Reading mutations in a peroxiredoxin minibinder

The binder covers a patch of loops and neighbouring helices on a thioredoxin-dependent peroxiredoxin from Flavobacteriia, a surface with both hydrophobic and charged side chains. All structures and binding changes here are a computer model's predictions, not measurements.

Target sequence: MKIGDICPEFEGINQFNQSIRSKELIRKKYLVIFFYPKDFTPGCTVEVCGFRDNYEQLKALNCEVIGISADSVSRHHSFSQKYNLNYHLLSDSKKEIRKMFKVPTHLFGIIPGRVTYVIDLEGKICGINNSLSDAHSHIKFAINSVKN

Starting binder: SRVRRLQRRLRRLDEALRELRALYDIEARLARGMDEEPPGEENRYFADARRALRRLVRETRRALRRAQ

The predicted pose of the binder on its target:
Amino acid sequence: MKIGDICPEFEGINQFNQSIRSKELIRKKYLVIFFYPKDFTPGCTVEVCGFRDNYEQLKALNCEVIGISADSVSRHHSFSQKYNLNYHLLSDSKKEIRKMFKVPTHLFGIIPGRVTYVIDLEGKICGINNSLSDAHSHIKFAINSVKN
Amino acid sequence: SRVRRLQRRLRRLDEALRELRALYDIEARLARGMDEEPPGEENRYFADARRALRRLVRETRRALRRAQ
Repeated sequence: MKIGDICPEFEGINQFNQSIRSKELIRKKYLVIFFYPKDFTPGCTVEVCGFRDNYEQLKALNCEVIGISADSVSRHHSFSQKYNLNYHLLSDSKKEIRKMFKVPTHLFGIIPGRVTYVIDLEGKICGINNSLSDAHSHIKFAINSVKN
Repeated sequence: SRVRRLQRRLRRLDEALRELRALYDIEARLARGMDEEPPGEENRYFADARRALRRLVRETRRALRRAQ
């Protein structure tokens, strides 16, 4: 995926067994869609907590936040309860959403990529941050991309 | 050639093992900054990844020996 591409339409089940459909959000809100490797790892915990701490700021900018990993619905629920997460975590157990976004993998496909996409009010990708090792960078990037 | 392709794959696998170690070191540093011990599944996650890469190395070396 590259800047200017149309955001793929996707659907996923969140940590509360609710269906979240991007079609209902695209062109109505900015979207911050962040893909991360695995619930409960230190880097992913830093990332989800950073988005939690900044979620009210993003909401005030008319932005919705969606986190996506291959973890199960029940594991997302446990993760969200432990860290008091206030946005959707979608279970992509078959990696279909990752495939739609063409999210890169690392290490011969063994480690899923950590990539944040920002979708503007025209439904286009306006920001991409790809950093596996720097989990902190994704939050600042997302805020800056929505403001500009 | 098949030999050159397999040799290139081995170099990339060696790079991947170094990258996994660097990533693990970053994750360990983040864990020390948290008030909680990391979950046991986090340790298993990186161990499984290393095991998978090492298996690919062994398979590739076997294929290279057969191609030579």

The binder has 68 residues, forming two helices joined by a loop. Helix 1 runs from the target's Phe108 and Leu107 to its Pro42, and helix 2 returns past the target's Arg75, Lys38 and Ile110. Each round mutates the baseline, the best design so far, and is compared with it.

Round 1. Does A22R/N43D impair predicted binding? Result: No, it improves it, and both mutations enter the baseline. Neither position, 22 in helix 1 or 43 in helix 2, touches the target steadily before or after. The binder's Tyr45 takes over from its Glu42 in packing against target Thr41, but the contacts offer no clear reason for the gain.

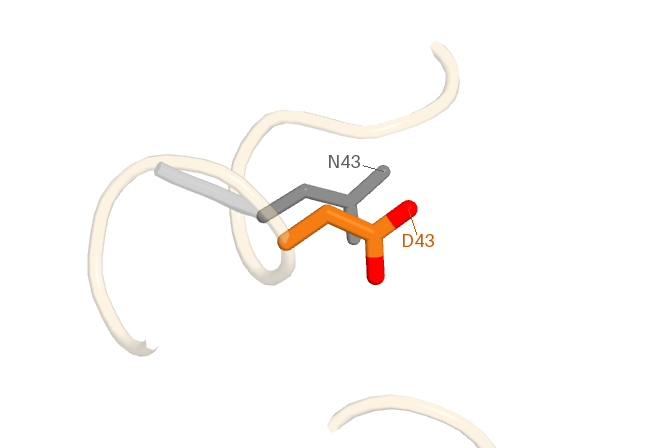
N43D, with no target residue near enough to draw; close-ups show old side chains gray, new ones orange and target residues blue. The close-ups each come from a single predicted structure, whose polar contacts are dashed; only those that persist from model to model count as bonds in the text.

Round 2. Up, down or flat: where does R9V/E27F take predicted binding? Result: Down. In helix 1, Val9 only grazes target Phe108, which Arg9 lay against. Phe27 reaches target Ser133 but gives up Glu27's hydrogen bond to the backbone of target Gly43, a bond its ring cannot make. The binder's Leu30 and Met34 also leave target Pro42, and new contacts elsewhere apparently fail to compensate.

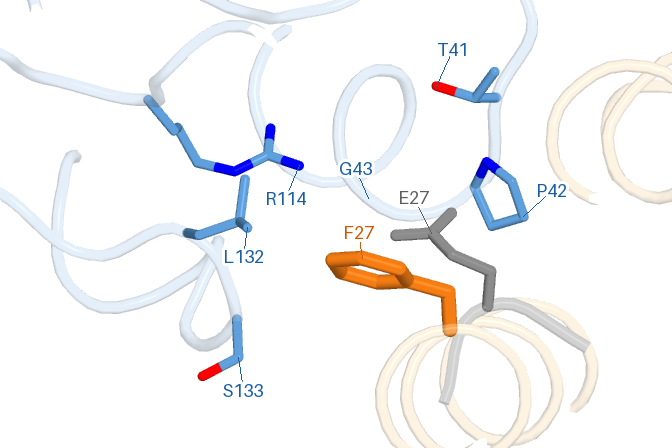
E27F beside target Pro42, Gly43 and Ser133.

Round 3. Does predicted binding survive R12Q/E19G intact? Result: No, it weakens greatly. Gln12 still meets target Phe108, but Gly19 has no side chain to replace Glu19 against target Leu107, and the binder's Leu56 loses Phe108. Glycine may also loosen helix 1.

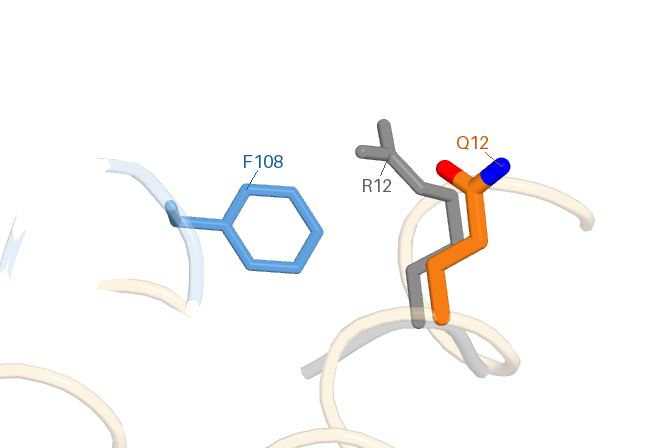
R12Q beside target Phe108.

Round 4. Is E27F/E36W expected to impair binding? Result: Yes, severely. Trp36, at the start of helix 2, covers target Phe40, Thr41 and Pro42, whereas Glu36 only brushed target Tyr83. Yet Phe27 again lacks the Gly43 hydrogen bond, and both it and the binder's Leu30 lose Pro42. Both setbacks with E27F suggest that this spot prefers a polar partner.

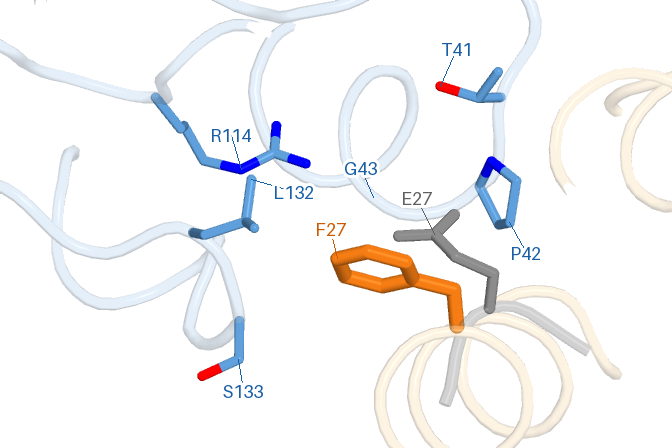
E27F near target Thr41, Pro42 and Gly43.

Round 5. Does E27D/E42M move predicted binding up, down or not at all? Result: Up, and both mutations are carried forward. The shorter Asp27 keeps the packing on target Pro42 and the hydrogen bond to target Gly43. Met42, in helix 2, meets Pro42 as Glu42 did, and its nonpolar chain may suit the proline ring better. The binder's Glu36 also gains a salt bridge with target Lys82.

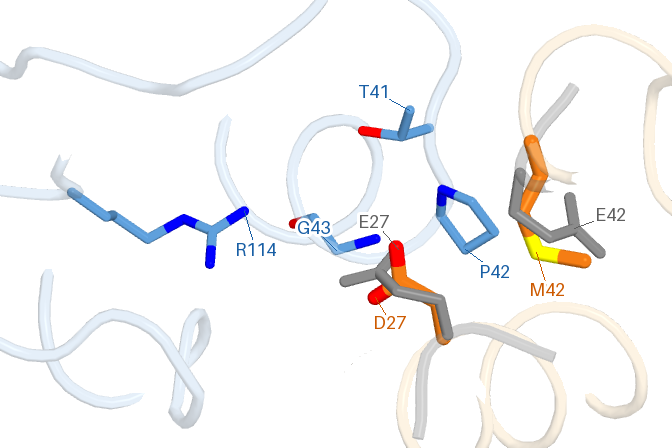
E27D and E42M around target Pro42 and Gly43.

Round 6. Does modelled binding come through R12Q/L20F intact? Result: No, it falls sharply. Gln12 stays on target Phe108. In helix 1, Leu20 touched both Leu107 and Ile111 of the target, while Phe20 retains only Leu107, so a flat ring may fit worse than a branched chain. R12Q, now part of two large drops, is equally suspect.

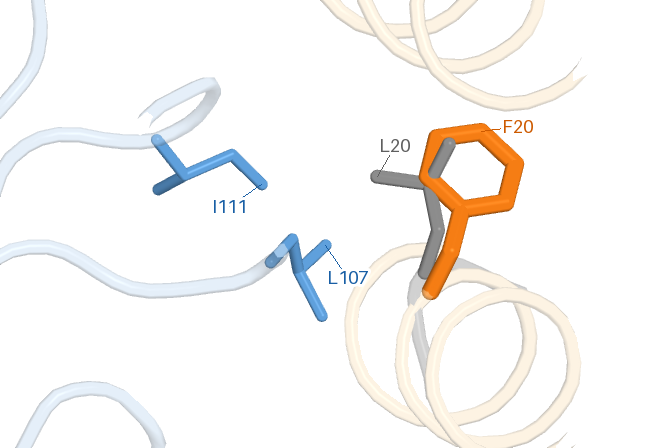
L20F beside target Leu107 and Ile111.

Round 7. Does P38V/Y45F harm predicted binding? Result: No, it improves it, and both join the baseline. Early in helix 2, Pro38 had no lasting contact, whereas Val38 settles against target Phe40, Thr41 and Pro42, plausibly adding hydrophobic burial. Phe45 keeps Tyr45's contacts with target Lys38, Thr41 and Ile111 without needing a hydroxyl. The binder's Asp35 replaces Glu36 as the partner of target Lys82, and its Glu37 gains target Phe40.

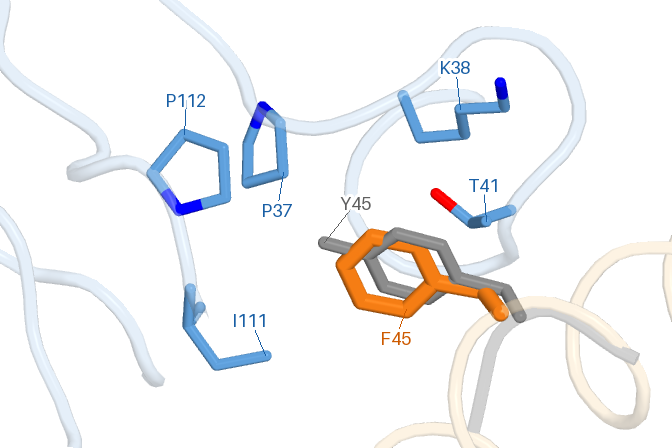
Y45F among target Lys38, Thr41 and Ile111.

Round 8. Up, down or flat: what is predicted for L13D/L56T? Result: Down. Leu13 in helix 1 and Leu56 in helix 2 both rested on target Phe108. Asp13 hardly reaches it and Thr56 has no steady contact, though the binder's Leu53 moves in. Short polar side chains are probably poor cover for this aromatic ring.

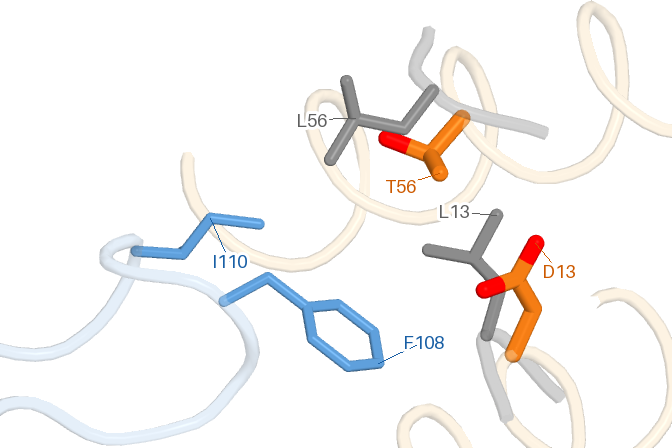
L13D and L56T near target Phe108 and Ile110.

Round 9. Does predicted binding withstand E41D/F45W? Result: No, it is much weaker. In helix 2, Asp41 keeps the salt bridge with target Arg75 but loses Glu41's packing on target Lys38 and Phe40. The larger Trp45 trades target Thr41 for Pro37, and the binder's Asp35 parts from target Lys82. Side-chain size may matter at either position, even when the chemistry is conserved.

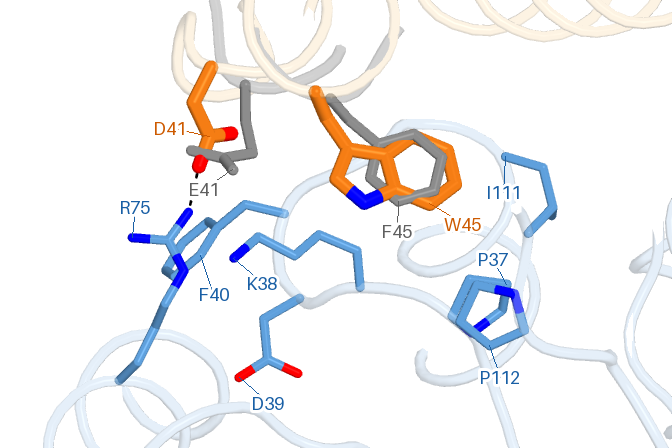
F45W and E41D with target Pro37, Lys38, Phe40 and Arg75.

Round 10. Does L20F/E41Y impair computed binding? Result: Yes, it does. Phe20 once more misses target Ile111. Tyr41 lies against target Phe40 and Arg75 but has no charge for a salt bridge, and the binder's Glu37 loses its own bridge to Arg75. Leaving that arginine without these acidic partners is a likely cost.

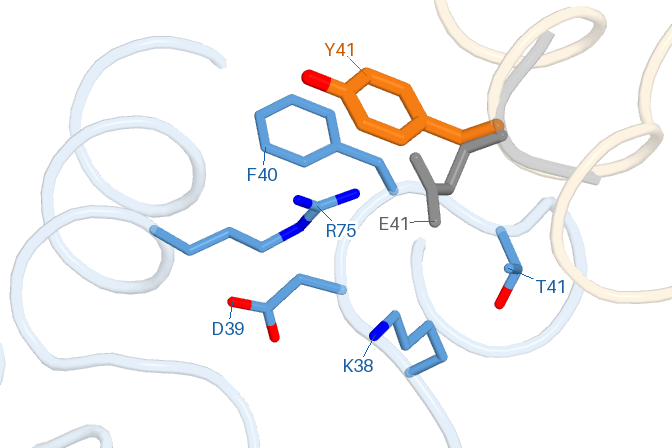
E41Y beside target Lys38, Phe40 and Arg75.

Round 11. Is predicted binding up, down or flat with A31I/V38Y? Result: Down. Ile31, in helix 1, touches target Pro42 as Ala31 did. Tyr38 keeps Val38's contacts and adds hydrogen bonds to target Thr45 and the Phe40 backbone. However, the binder's Glu37 loses target Phe40 and Arg75, so the added bulk may displace useful neighbours.

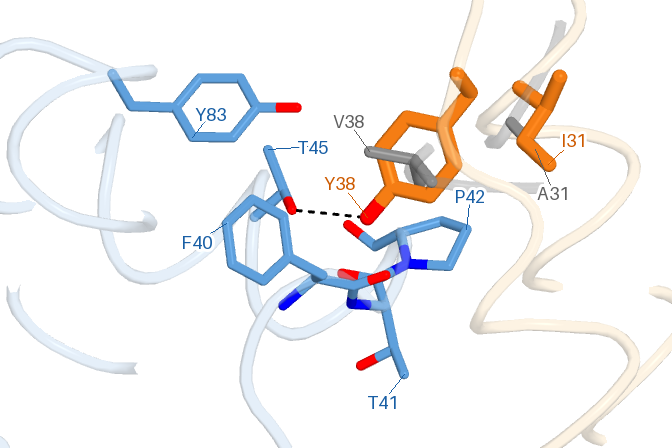
V38Y and A31I with target Phe40, Pro42 and Thr45.

Round 12. Does predicted binding survive R44K/A52D intact? Result: Yes, it is about the same, and the baseline stays unchanged. In helix 2, Lys44 avoids Arg44's close approach to the like-charged target Arg75, while Asp52 touches target Ile110 as Ala52 did. Either both mutations matter little or their effects cancel.

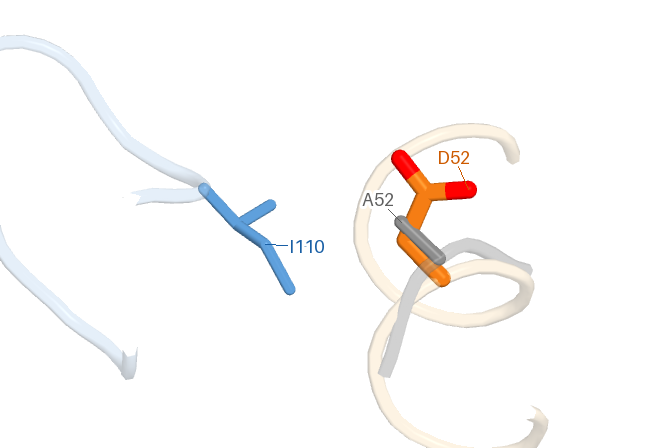
A52D beside target Ile110.

Round 13. Is M42R/F45A predicted to impair binding? Result: Yes, greatly. Arg42 still reaches target Pro42, but Ala45 holds none of Phe45's contacts with target Lys38, Thr41 and Ile111, probably leaving a gap. Helix 1 is affected too: Leu20 loses Ile111, and Asp27 its hydrogen bond to target Gly43.

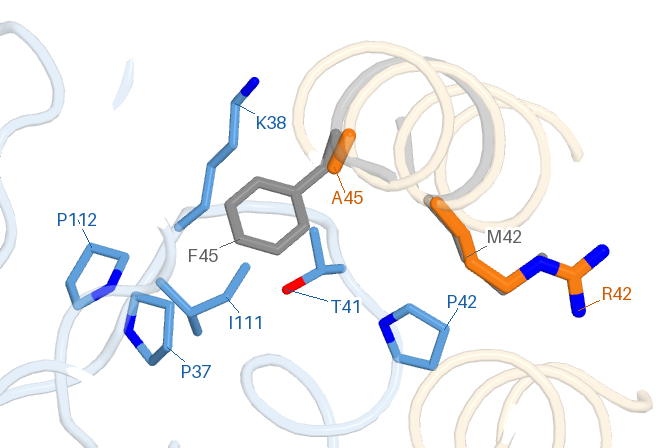
F45A and M42R near target Lys38, Thr41, Pro42 and Ile111.

Round 14. Up, down or flat: how does A16F/L53E affect modelled binding? Result: Far down. Ala16 in helix 1 sat against target Leu107 and Phe108, and Leu53 in helix 2 against target Ile110. The variant cannot be placed reliably on the target, so its contacts are unknown. Crowding at 16 and a charge beside a hydrophobic surface at 53 are both plausible causes.

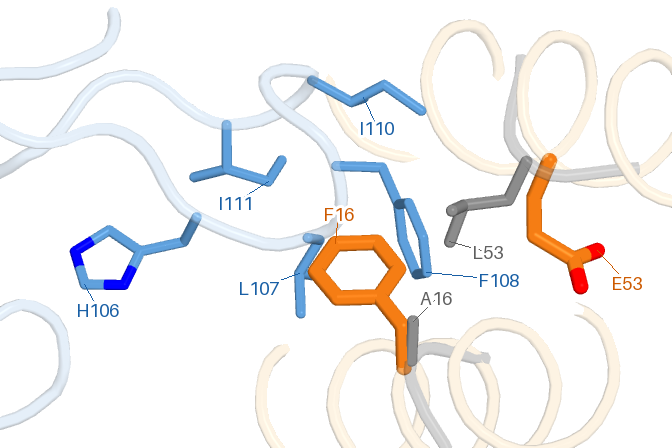
A16F and L53E laid onto the baseline's pose, near target Leu107, Phe108 and Ile110.

Round 15. Does predicted binding hold up under M42I/L53V? Result: No, it drops steeply. Ile42 still touches target Pro42 and Val53 still touches target Ile110, while the binder's Asp35 loses target Lys82 and its Glu37 loses target Phe40. The contacts hardly explain so large a fall. Both new residues are beta-branched, which may suit helix 2 less well at these positions.

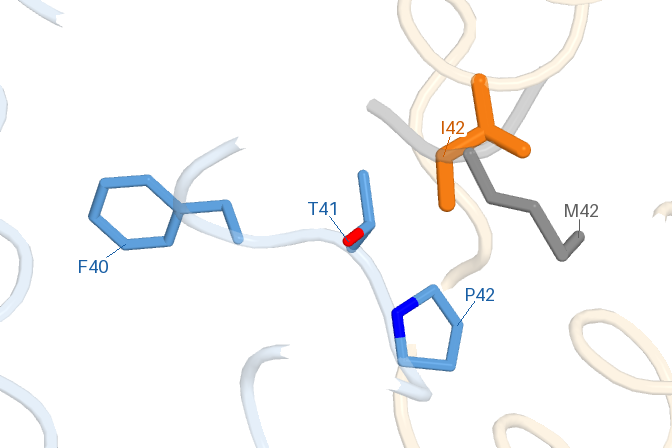
M42I beside target Phe40, Thr41 and Pro42.

Round 16. Does R12L/A49Q weaken predicted binding? Result: Yes. Leu12 keeps target Phe108, and Gln49 in helix 2 presses on target Ile110 and Ile111, which Ala49 only skimmed. No contact is lost, so the cause is uncertain. A polar amide may sit badly between isoleucines, or arginine may be the better partner for the Phe108 ring.

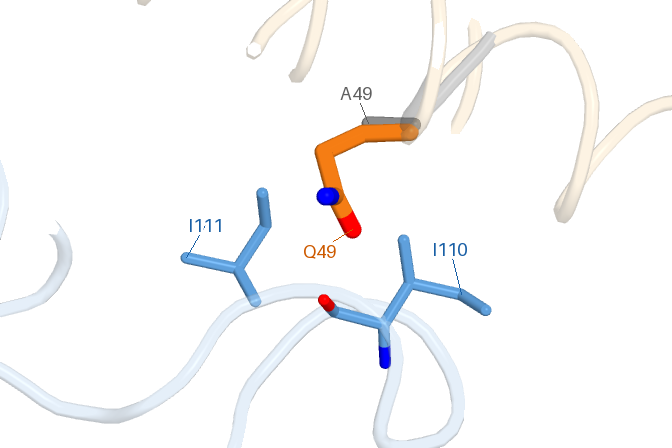
A49Q beside target Ile110 and Ile111.

Round 17. Up, down or flat: what is expected of binding with A16F/L56A? Result: Down, by a wide margin. Phe16 meets target Leu107 and Phe108 as Ala16 did, but Ala56 falls short of Phe108, and the binder's Leu20 loses target Ile111. Together with round 14, this hints that position 16 has little room, although losing Leu56 could also account for the drop.

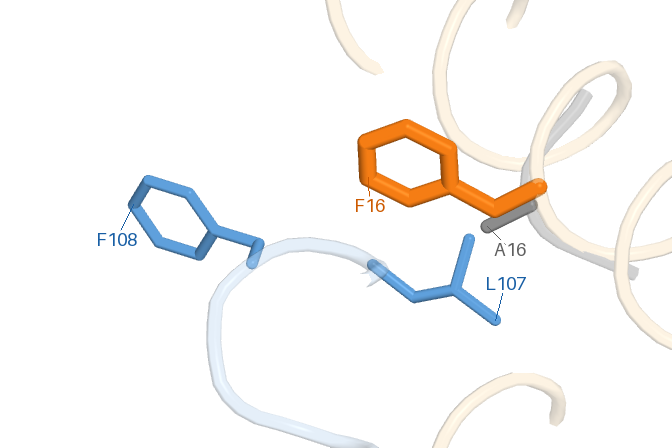
A16F against target Leu107 and Phe108.

Round 18. Does predicted binding survive V38T/L53E intact? Result: No, it weakens greatly. Thr38 hydrogen-bonds to target Tyr83 and keeps Pro42, but gives up Val38's contacts with target Phe40 and Thr41. Glu53 puts a charge where Leu53 met target Ile110. The binder's Leu56 shifts from target Phe108 to Ile110, and its Glu37 loses target Arg75. Both sites probably prefer nonpolar residues.

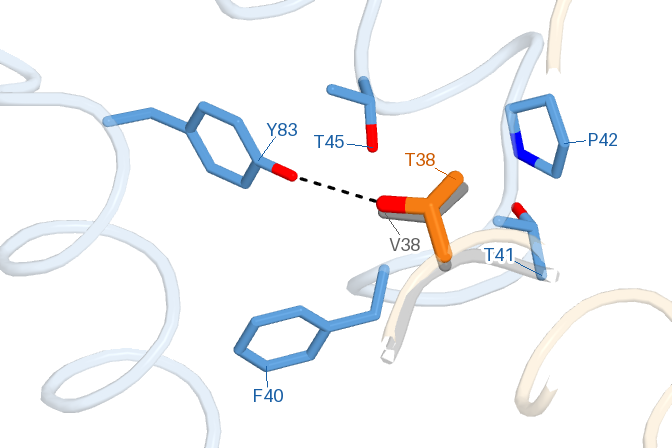
V38T with target Phe40, Thr41, Pro42 and Tyr83.

The best design overall is the one from round 7, carrying A22R/E27D/P38V/E42M/N43D/Y45F. It has a confidently modelled interface and is predicted to bind far better than the starting binder.

Final binder: SRVRRLQRRLRRLDEALRELRRLYDIDARLARGMDEEVPGEMDRFFADARRALRRLVRETRRALRRAQ

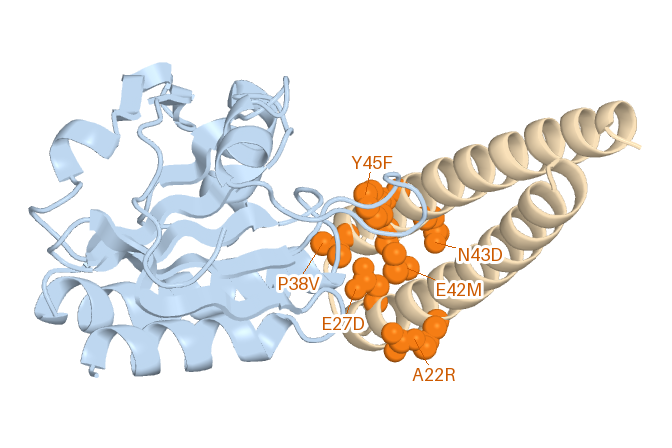
The final complex, with the target pale blue, the binder pale orange and side chains that differ from the start as orange spheres.

What does this target want from a binder? Since mutations came in pairs, each single-position preference is an inference. Around target Leu107, Phe108, Ile110 and Ile111, the predictions favor leucines at binder positions 13, 20, 53 and 56, small alanines at 16 and 49, and the long side chains of Arg9, Arg12 and Glu19.

Around target Phe40, Thr41 and Pro42, they favor a compact hydrophobic valine at binder position 38, a flexible methionine at 42 and phenylalanine at 45. The favored polar anchors are binder Asp27 for the target's Gly43 backbone, Glu37 and Glu41 for its Arg75, and Asp35 for its Lys82.

The predictions argue against shortening the binder's leucines or making them polar, placing aromatic rings at 16, 20, 27, 38 or 41, and making position 45 much larger or smaller. They favor keeping a close fit and the existing polar partners over simply adding contacts.